How can a small protein grip a surface where charged side chains, exposed backbone and nonpolar patches lie side by side? Polar groups give up water when they are buried and need new partners, while nonpolar ones need a close fit. The target posing this problem is a bacterial ParE-like toxin domain-containing protein of a type II toxin-antitoxin system.

Target sequence: MSYAVEQTRRFSRQYKKLHDNVATDVDDAVDLIAGQPSIGERKKGDLADLFVYNFCSQGQLYLLGYTLDEGVQLVYLETIGPHENFDRDSNPNQRWAAHRSTNPVF

Starting minibinder, 91 residues: MLSREELLRLYRRILADLRAATSDIEALAVVGKQDVHYDDLPYEDELPPEVRAVYREAMDAAEPRNARRRARRAAAGEAGRAPWRADDDDQ

Backbone model:
Amino acid sequence: MSYAVEQTRRFSRQYKKLHDNVATDVDDAVDLIAGQPSIGERKKGDLADLFVYNFCSQGQLYLLGYTLDEGVQLVYLETIGPHENFDRDSNPNQRWAAHRSTNPVF
Amino acid sequence: MLSREELLRLYRRILADLRAATSDIEALAVVGKQDVHYDDLPYEDELPPEVRAVYREAMDAAEPRNARRRARRAAAGEAGRAPWRADDDDQ
Repeated sequence: MSYAVEQTRRFSRQYKKLHDNVATDVDDAVDLIAGQPSIGERKKGDLADLFVYNFCSQGQLYLLGYTLDEGVQLVYLETIGPHENFDRDSNPNQRWAAHRSTNPVF
Repeated sequence: MLSREELLRLYRRILADLRAATSDIEALAVVGKQDVHYDDLPYEDELPPEVRAVYREAMDAAEPRNARRRARRAAAGEAGRAPWRADDDDQ
């Protein structure tokens, strides 16, 4: 049983900017999520019940954020992008989590 | 935030599972099933050198699987994007 899939305008814009190979890999990820909606890690706390699915594409880790409406069996795609360089440093809200000291490795 | 040892275990597990996966679909699920919040993952250039080496091996191990899935989609006539995707042919 597969969930229906919808997307936000934000996801649509982010998806359109992806390299074609990455977009194809996203399509596979979405198919997997639609067939197994619980595969992503549910994040609880200050955010809504956002699920995040991690995958590798073209040598990078990508994050796909989505929410579920189990009552109507719908996956709602919220955001997609690489773990690094998300929105080319123009997204201040994402930069707040990345500002921390690098600890040396020994 | 994850320690150096926790990061090593994470990426070593991902690498081992990617190498052991019996199908390209199983390989895709391996990476996605990790119970780790993305804010707890340092960027690649912030990883300790030993961890970065394993991380890179894992990312490199995933790419042949991805390439086969892309080729399979092309061979099946799924060269375009998924049906759910927004209408971007006019943009």

Every structure here, and every gain, loss or lack of change, is estimated by computation rather than measured. Each round makes substitutions in the baseline, the best binder so far.

What does D88Q do in a binder loop, where Asp88 only grazes the target's Lys16? Predicted binding is essentially unchanged, and the baseline stays. Gln88 just brushes the target's Gln7, so this position is probably too peripheral for its charge to matter.

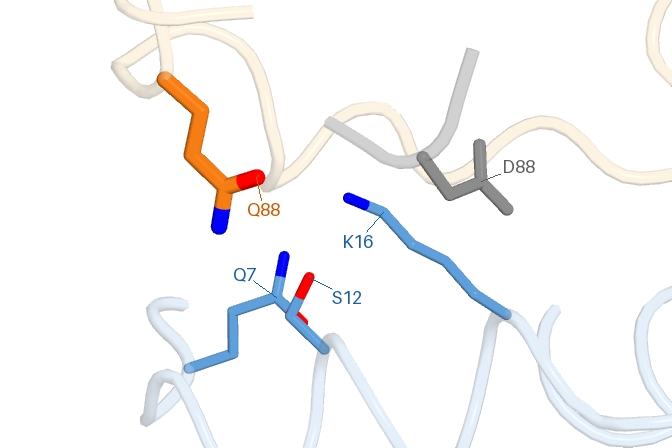
D88Q near target Gln7, Ser12 and Lys16, with the old binder overlaid on the new pose, the old side chain gray, the new orange and target residues blue. Here and below, any dashes link polar atoms that lie close in one sampled model; the description keeps to bonds found in a majority of the models.

What happens when H37L and M59E come together? The binder's loop residue His37 skims target Glu41 and Lys43, while Met59 in helix 3 rests against target Cys56, Gly59 and Leu61. The pair is computed to be strongly unfavorable, and no reliable bound structure emerges. Burying a carboxylate in methionine's largely nonpolar site is a plausible cause, though neither substitution is tested alone.

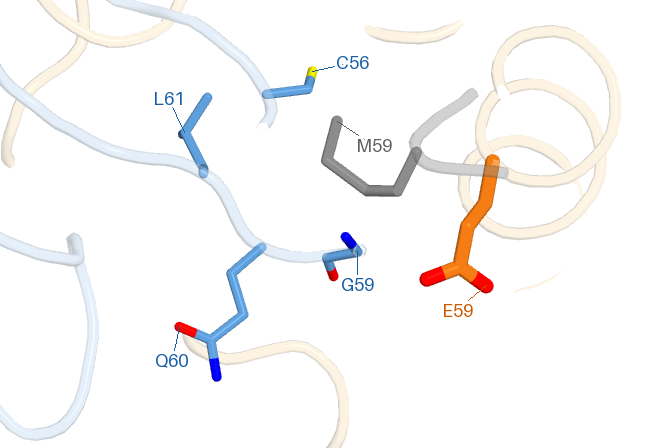
M59E overlaid on the earlier pose, with target Cys56, Gly59, Gln60 and Leu61.

How does the binder respond to D35G, at a loop aspartate close to the target's Glu41? The substitution is predicted to strengthen binding and enters the baseline. Gly35 hardly contacts Glu41, but binder His37 now packs against that glutamate, and the backbone of binder Val36 hydrogen-bonds to target Asn54. Removing repulsion between like charges, perhaps helped by glycine's flexibility, probably lets the loop settle.

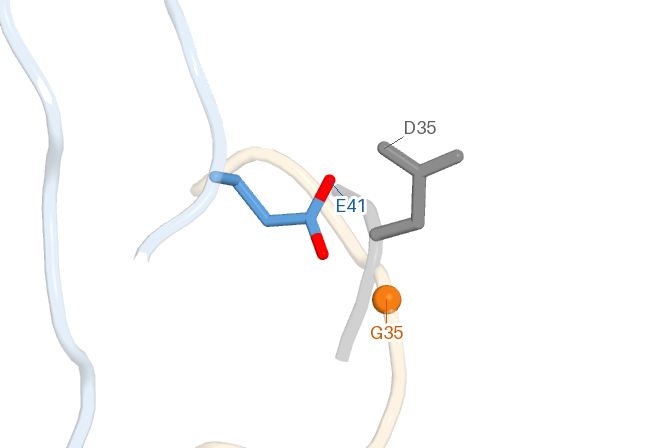
D35G beside target Glu41.

What follows from R56H in helix 3, where the binder's Arg56 hydrogen-bonds to the backbone of target Gly59? Binding is predicted to weaken. His56 makes no lasting contact, probably because it is too short. New contacts elsewhere, including a salt bridge from binder Asp40 to target Lys44, do not appear to compensate.

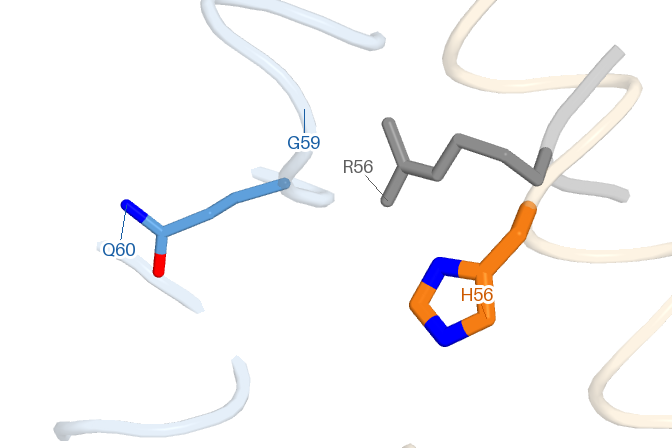
R56H with target Gly59 and Gln60.

What about K33M with R56T? The binder's Lys33, in helix 2, lies against target Ile39, and Arg56 bonds to target Gly59. The combination is computed to be unfavorable. Neither new side chain keeps hold of the target, and binder Val36 loses its backbone bond to target Asn54. Either substitution could be responsible.

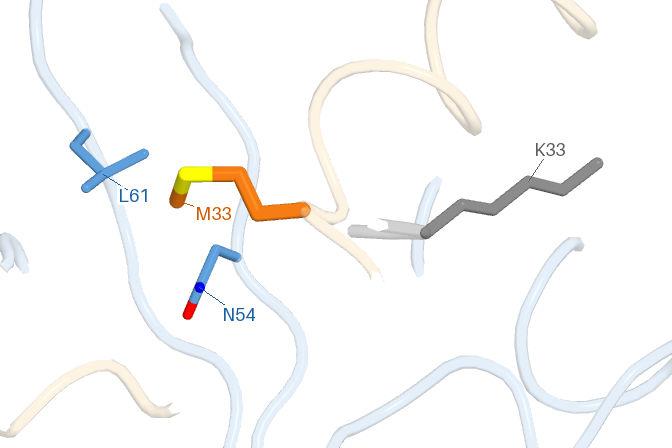
K33M with target Asn54 and Leu61, the old binder overlaid on the new pose.

How does R56T fare alone, replacing the same partner of target Gly59? It too is predicted to weaken binding. Thr56 finds no stable contact, and binder Leu41 loses its backbone bond to target His83. Threonine probably lacks the reach, which could account for the previous round without any harm from K33M.

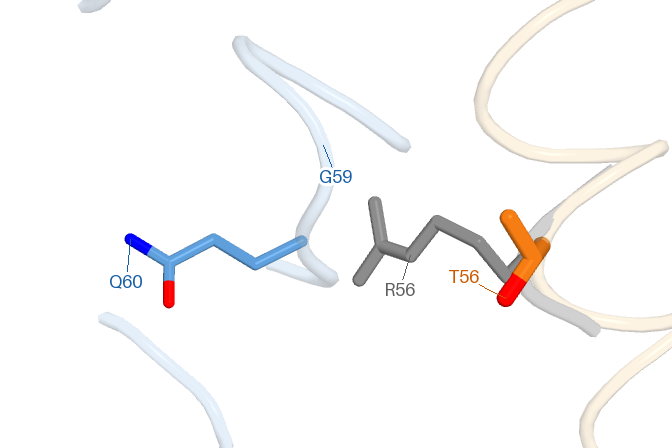
R56T with target Gly59 and Gln60.

What is the effect of D39Y plus R70L? The binder's loop residue Asp39 forms a salt bridge with target Lys43 but sits near the like-charged target Asp87. Binder Arg70, in helix 3, pairs with target Asp25, packs against Asn21 and Thr24, and bonds to the Asn21 backbone. The result is computed to be unfavorable. Tyr39 lies against target Lys43, Leu63 and Trp96, Leu70 touches only Asn21, and the binder shifts. The new packing seems not to repay the lost salt bridges, although the blame cannot be divided.

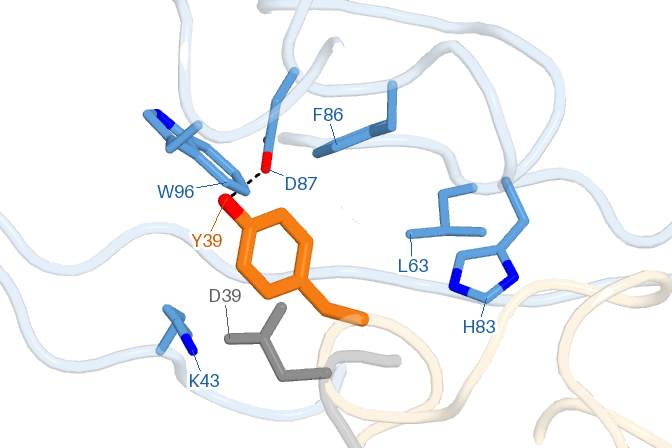
D39Y among target Lys43, Leu63, Asp87 and Trp96.

Where do K33I and R69Y lead? Binder Lys33 contacts target Ile39, while Arg69 in helix 3 forms salt bridges with target Asp25 and Asp28. Binding is predicted to weaken greatly, and the binder can no longer be placed with confidence. Losing a positive charge against these acids is the likelier cause, but K33I may contribute.

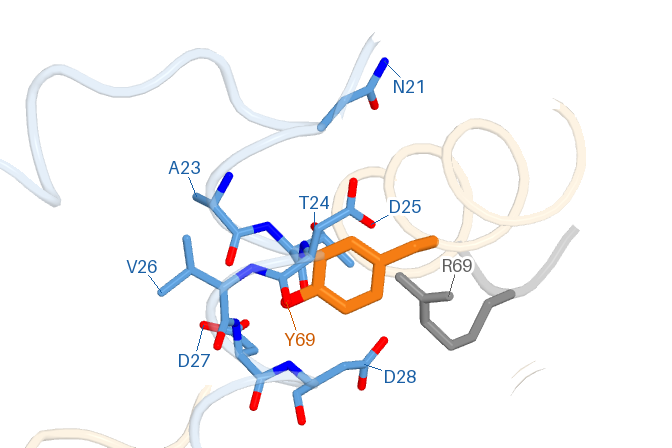
R69Y overlaid on the earlier pose, near target Thr24, Asp25, Asp27 and Asp28.

What does D39H do at the loop aspartate between target Lys43 and Asp87? It is computed to be neutral and is not kept. His39 has no persistent contact, so losing an attraction and losing a repulsion may roughly cancel.

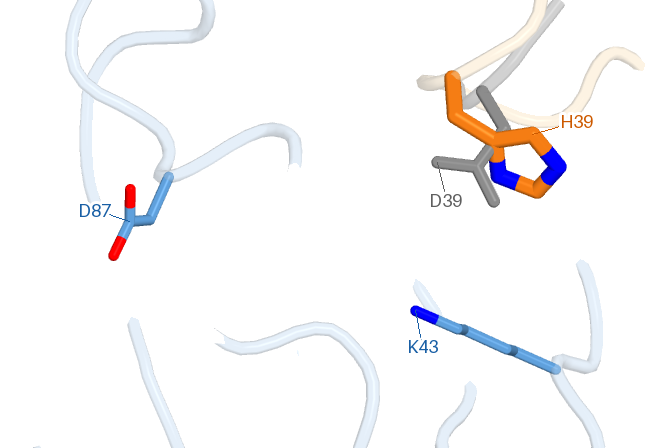
D39H with target Lys43 and Asp87.

How does R70K compare, at the arginine that engages target Asn21, Thr24 and Asp25? It is predicted to weaken binding. Lys70 retains only packing against Asn21, without the salt bridge or backbone bond. Positive charge alone seems insufficient here, since lysine is shorter and offers fewer ways to hydrogen-bond.

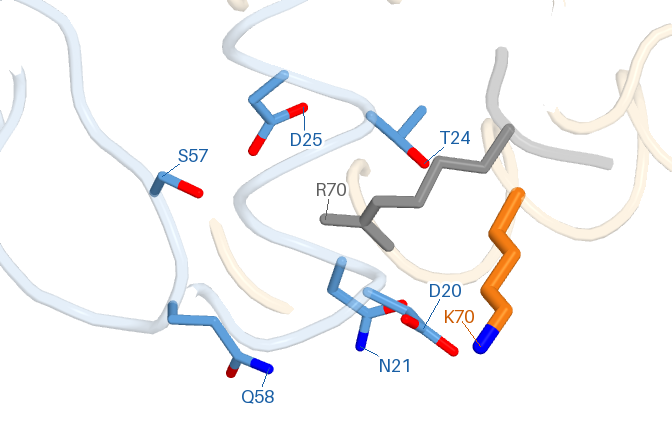
R70K near target Asp20, Asn21, Thr24 and Asp25.

What comes of R56A, at the arginine bonded to the target's Gly59 backbone? It is computed to be highly unfavorable, with no dependable bound arrangement. A methyl group cannot supply that hydrogen bond, though this alone does not explain why alanine fares worse than threonine.

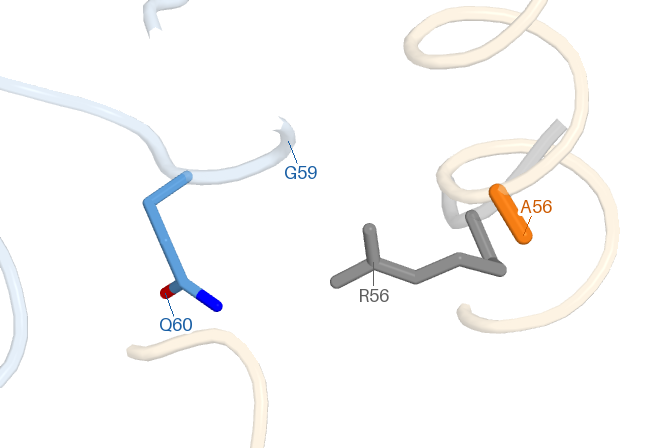
R56A overlaid on the earlier pose, with target Gly59 and Gln60.

What if D39E accompanies R70Y? Binder Asp39 pairs with target Lys43 near Asp87, and binder Arg70 contacts target Asn21, Thr24 and Asp25. Together they are computed to be favorable, and both join the baseline. Glu39 keeps the salt bridge and also reaches target Lys44, packing against it and bonding to its backbone. Tyr70 lies against target Asp20 and Asn21 and hydrogen-bonds to Asp20. Glutamate's extra length and tyrosine's hydroxyl-bearing ring may both help, but neither can be credited alone.

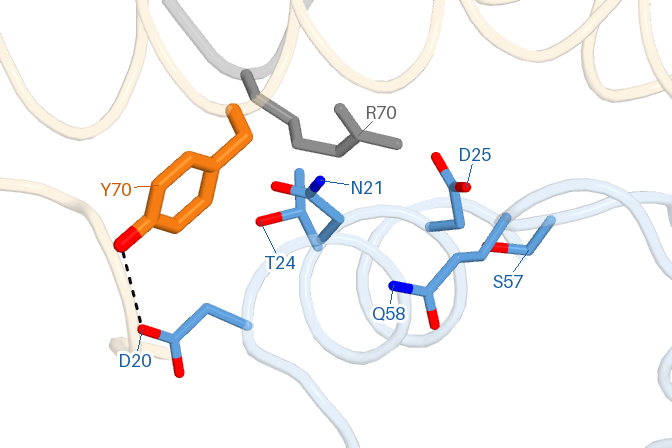
R70Y near target Asp20, Asn21, Thr24 and Asp25.

What changes with G32N in helix 2, where the binder's Gly32 backbone bonds to that of target Asn54? Predicted binding stays level, so glycine remains. Asn32 preserves that bond, adds bonds to the target backbone at Ile39 and Asn54, and touches target Tyr53. The cost of burying an amide, or the loss of binder Tyr70's bond to target Asp20, may offset these additions.

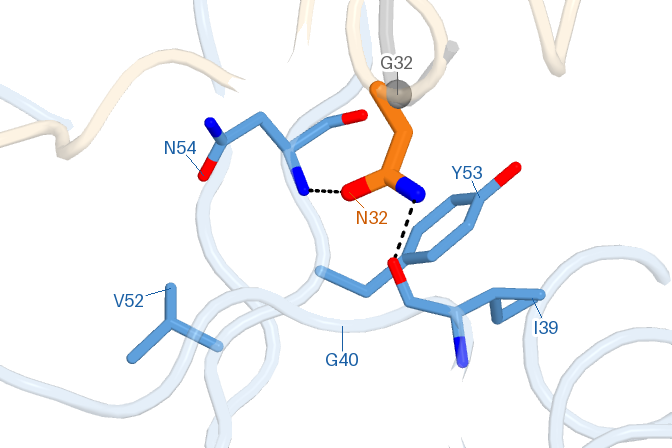
G32N with target Ile39, Tyr53 and Asn54.

How does R56L affect the position that bonds to target Gly59? Binding is predicted to weaken sharply. Leu56 holds no consistent contact, and hydrogen bonds from binder Tyr38 and Asn66 to target Asp87 and Asp25, respectively, disappear. All the replacements tried here suggest a need for a long hydrogen-bond donor.

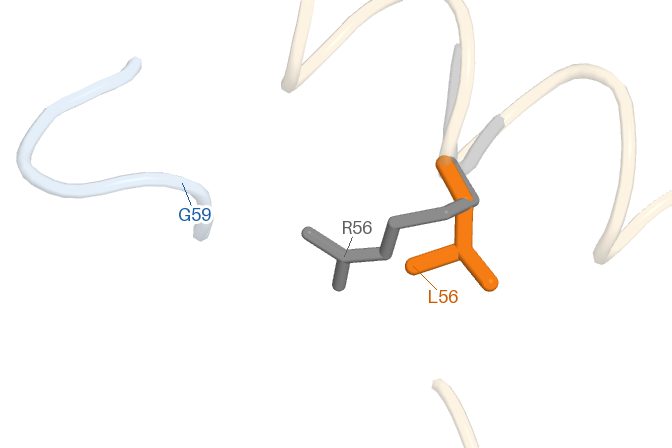
R56L with target Gly59.

What does V36N bring to the binder loop, where the Val36 backbone bonds to target Asn54? It is computed to be unfavorable. Asn36 touches Asn54 without that bond, and neighboring His37 loses contacts with target Arg42 and Lys44 while gaining a bond to Glu41. Branched valine may hold the loop in a more suitable shape.

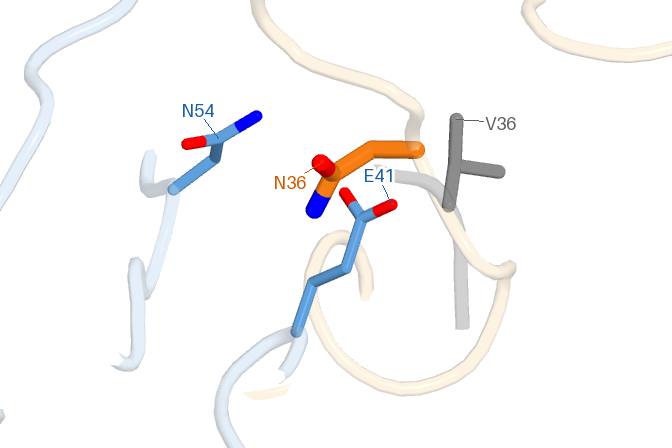
V36N with target Glu41 and Asn54.

What results from A29H in helix 2, where the binder's Ala29 lightly touches target Leu32 and Tyr53? It is predicted to strengthen binding and is kept. His29 packs against target Leu32, Ile39 and Tyr53 and hydrogen-bonds to that tyrosine, probably filling space that alanine leaves empty. Binder Tyr70 meanwhile moves its hydrogen bond from target Asp20 to Asp25.

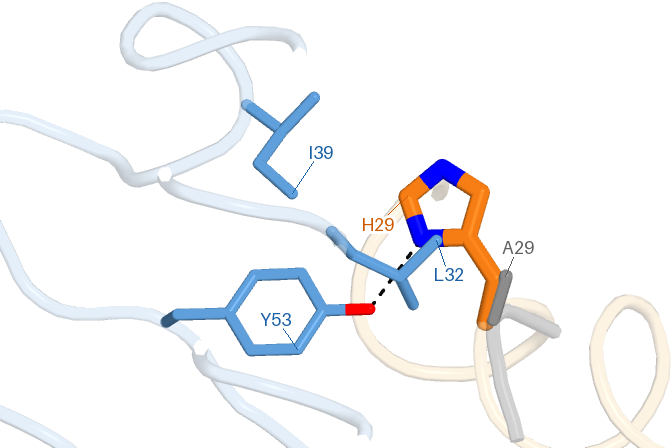
A29H with target Leu32, Ile39 and Tyr53.

The best design of the series carries A29H, D35G, D39E and R70Y. It is predicted to bind far more strongly than the start, with a confidently modelled interface.

Its sequence: MLSREELLRLYRRILADLRAATSDIEALHVVGKQGVHYEDLPYEDELPPEVRAVYREAMDAAEPRNARRYARRAAAGEAGRAPWRADDDDQ

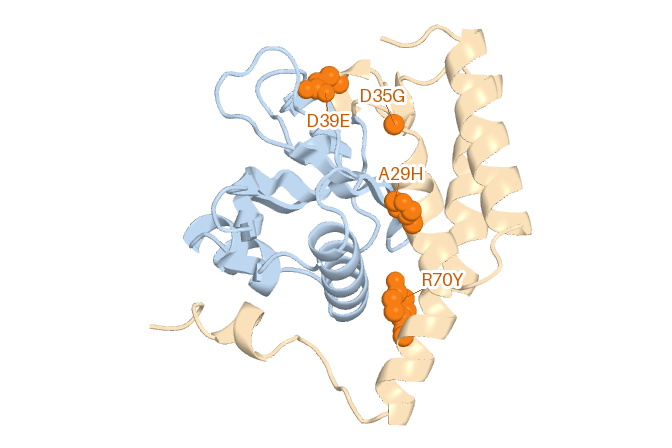
The whole final complex, with the target pale blue, the binder pale orange and side chains that differ from the start as orange spheres.

For this target, the predictions favor a binder whose helix 3 offers arginine at 56 to the target's Gly59 backbone. On the less certain evidence of paired substitutions, they also favor nonpolar methionine at 59 against target Cys56, arginine at 69 facing target Asp25 and Asp28, and at 70 a side chain that both packs and bonds to a target acid, such as tyrosine alongside glutamate at 39.

In helix 2, they favor a hydrogen-bonding ring at 29 beside target Tyr53. In the following loop, glycine at 35 and valine at 36 appear to support backbone bonding to target Asn54, while binder Tyr38, never varied, packs broadly around target Leu63 and His83. The predictions argue against an acid at 35, a shorter side chain at 56 and lysine at 70, and more tentatively against burying charge at 59 or removing it at 69.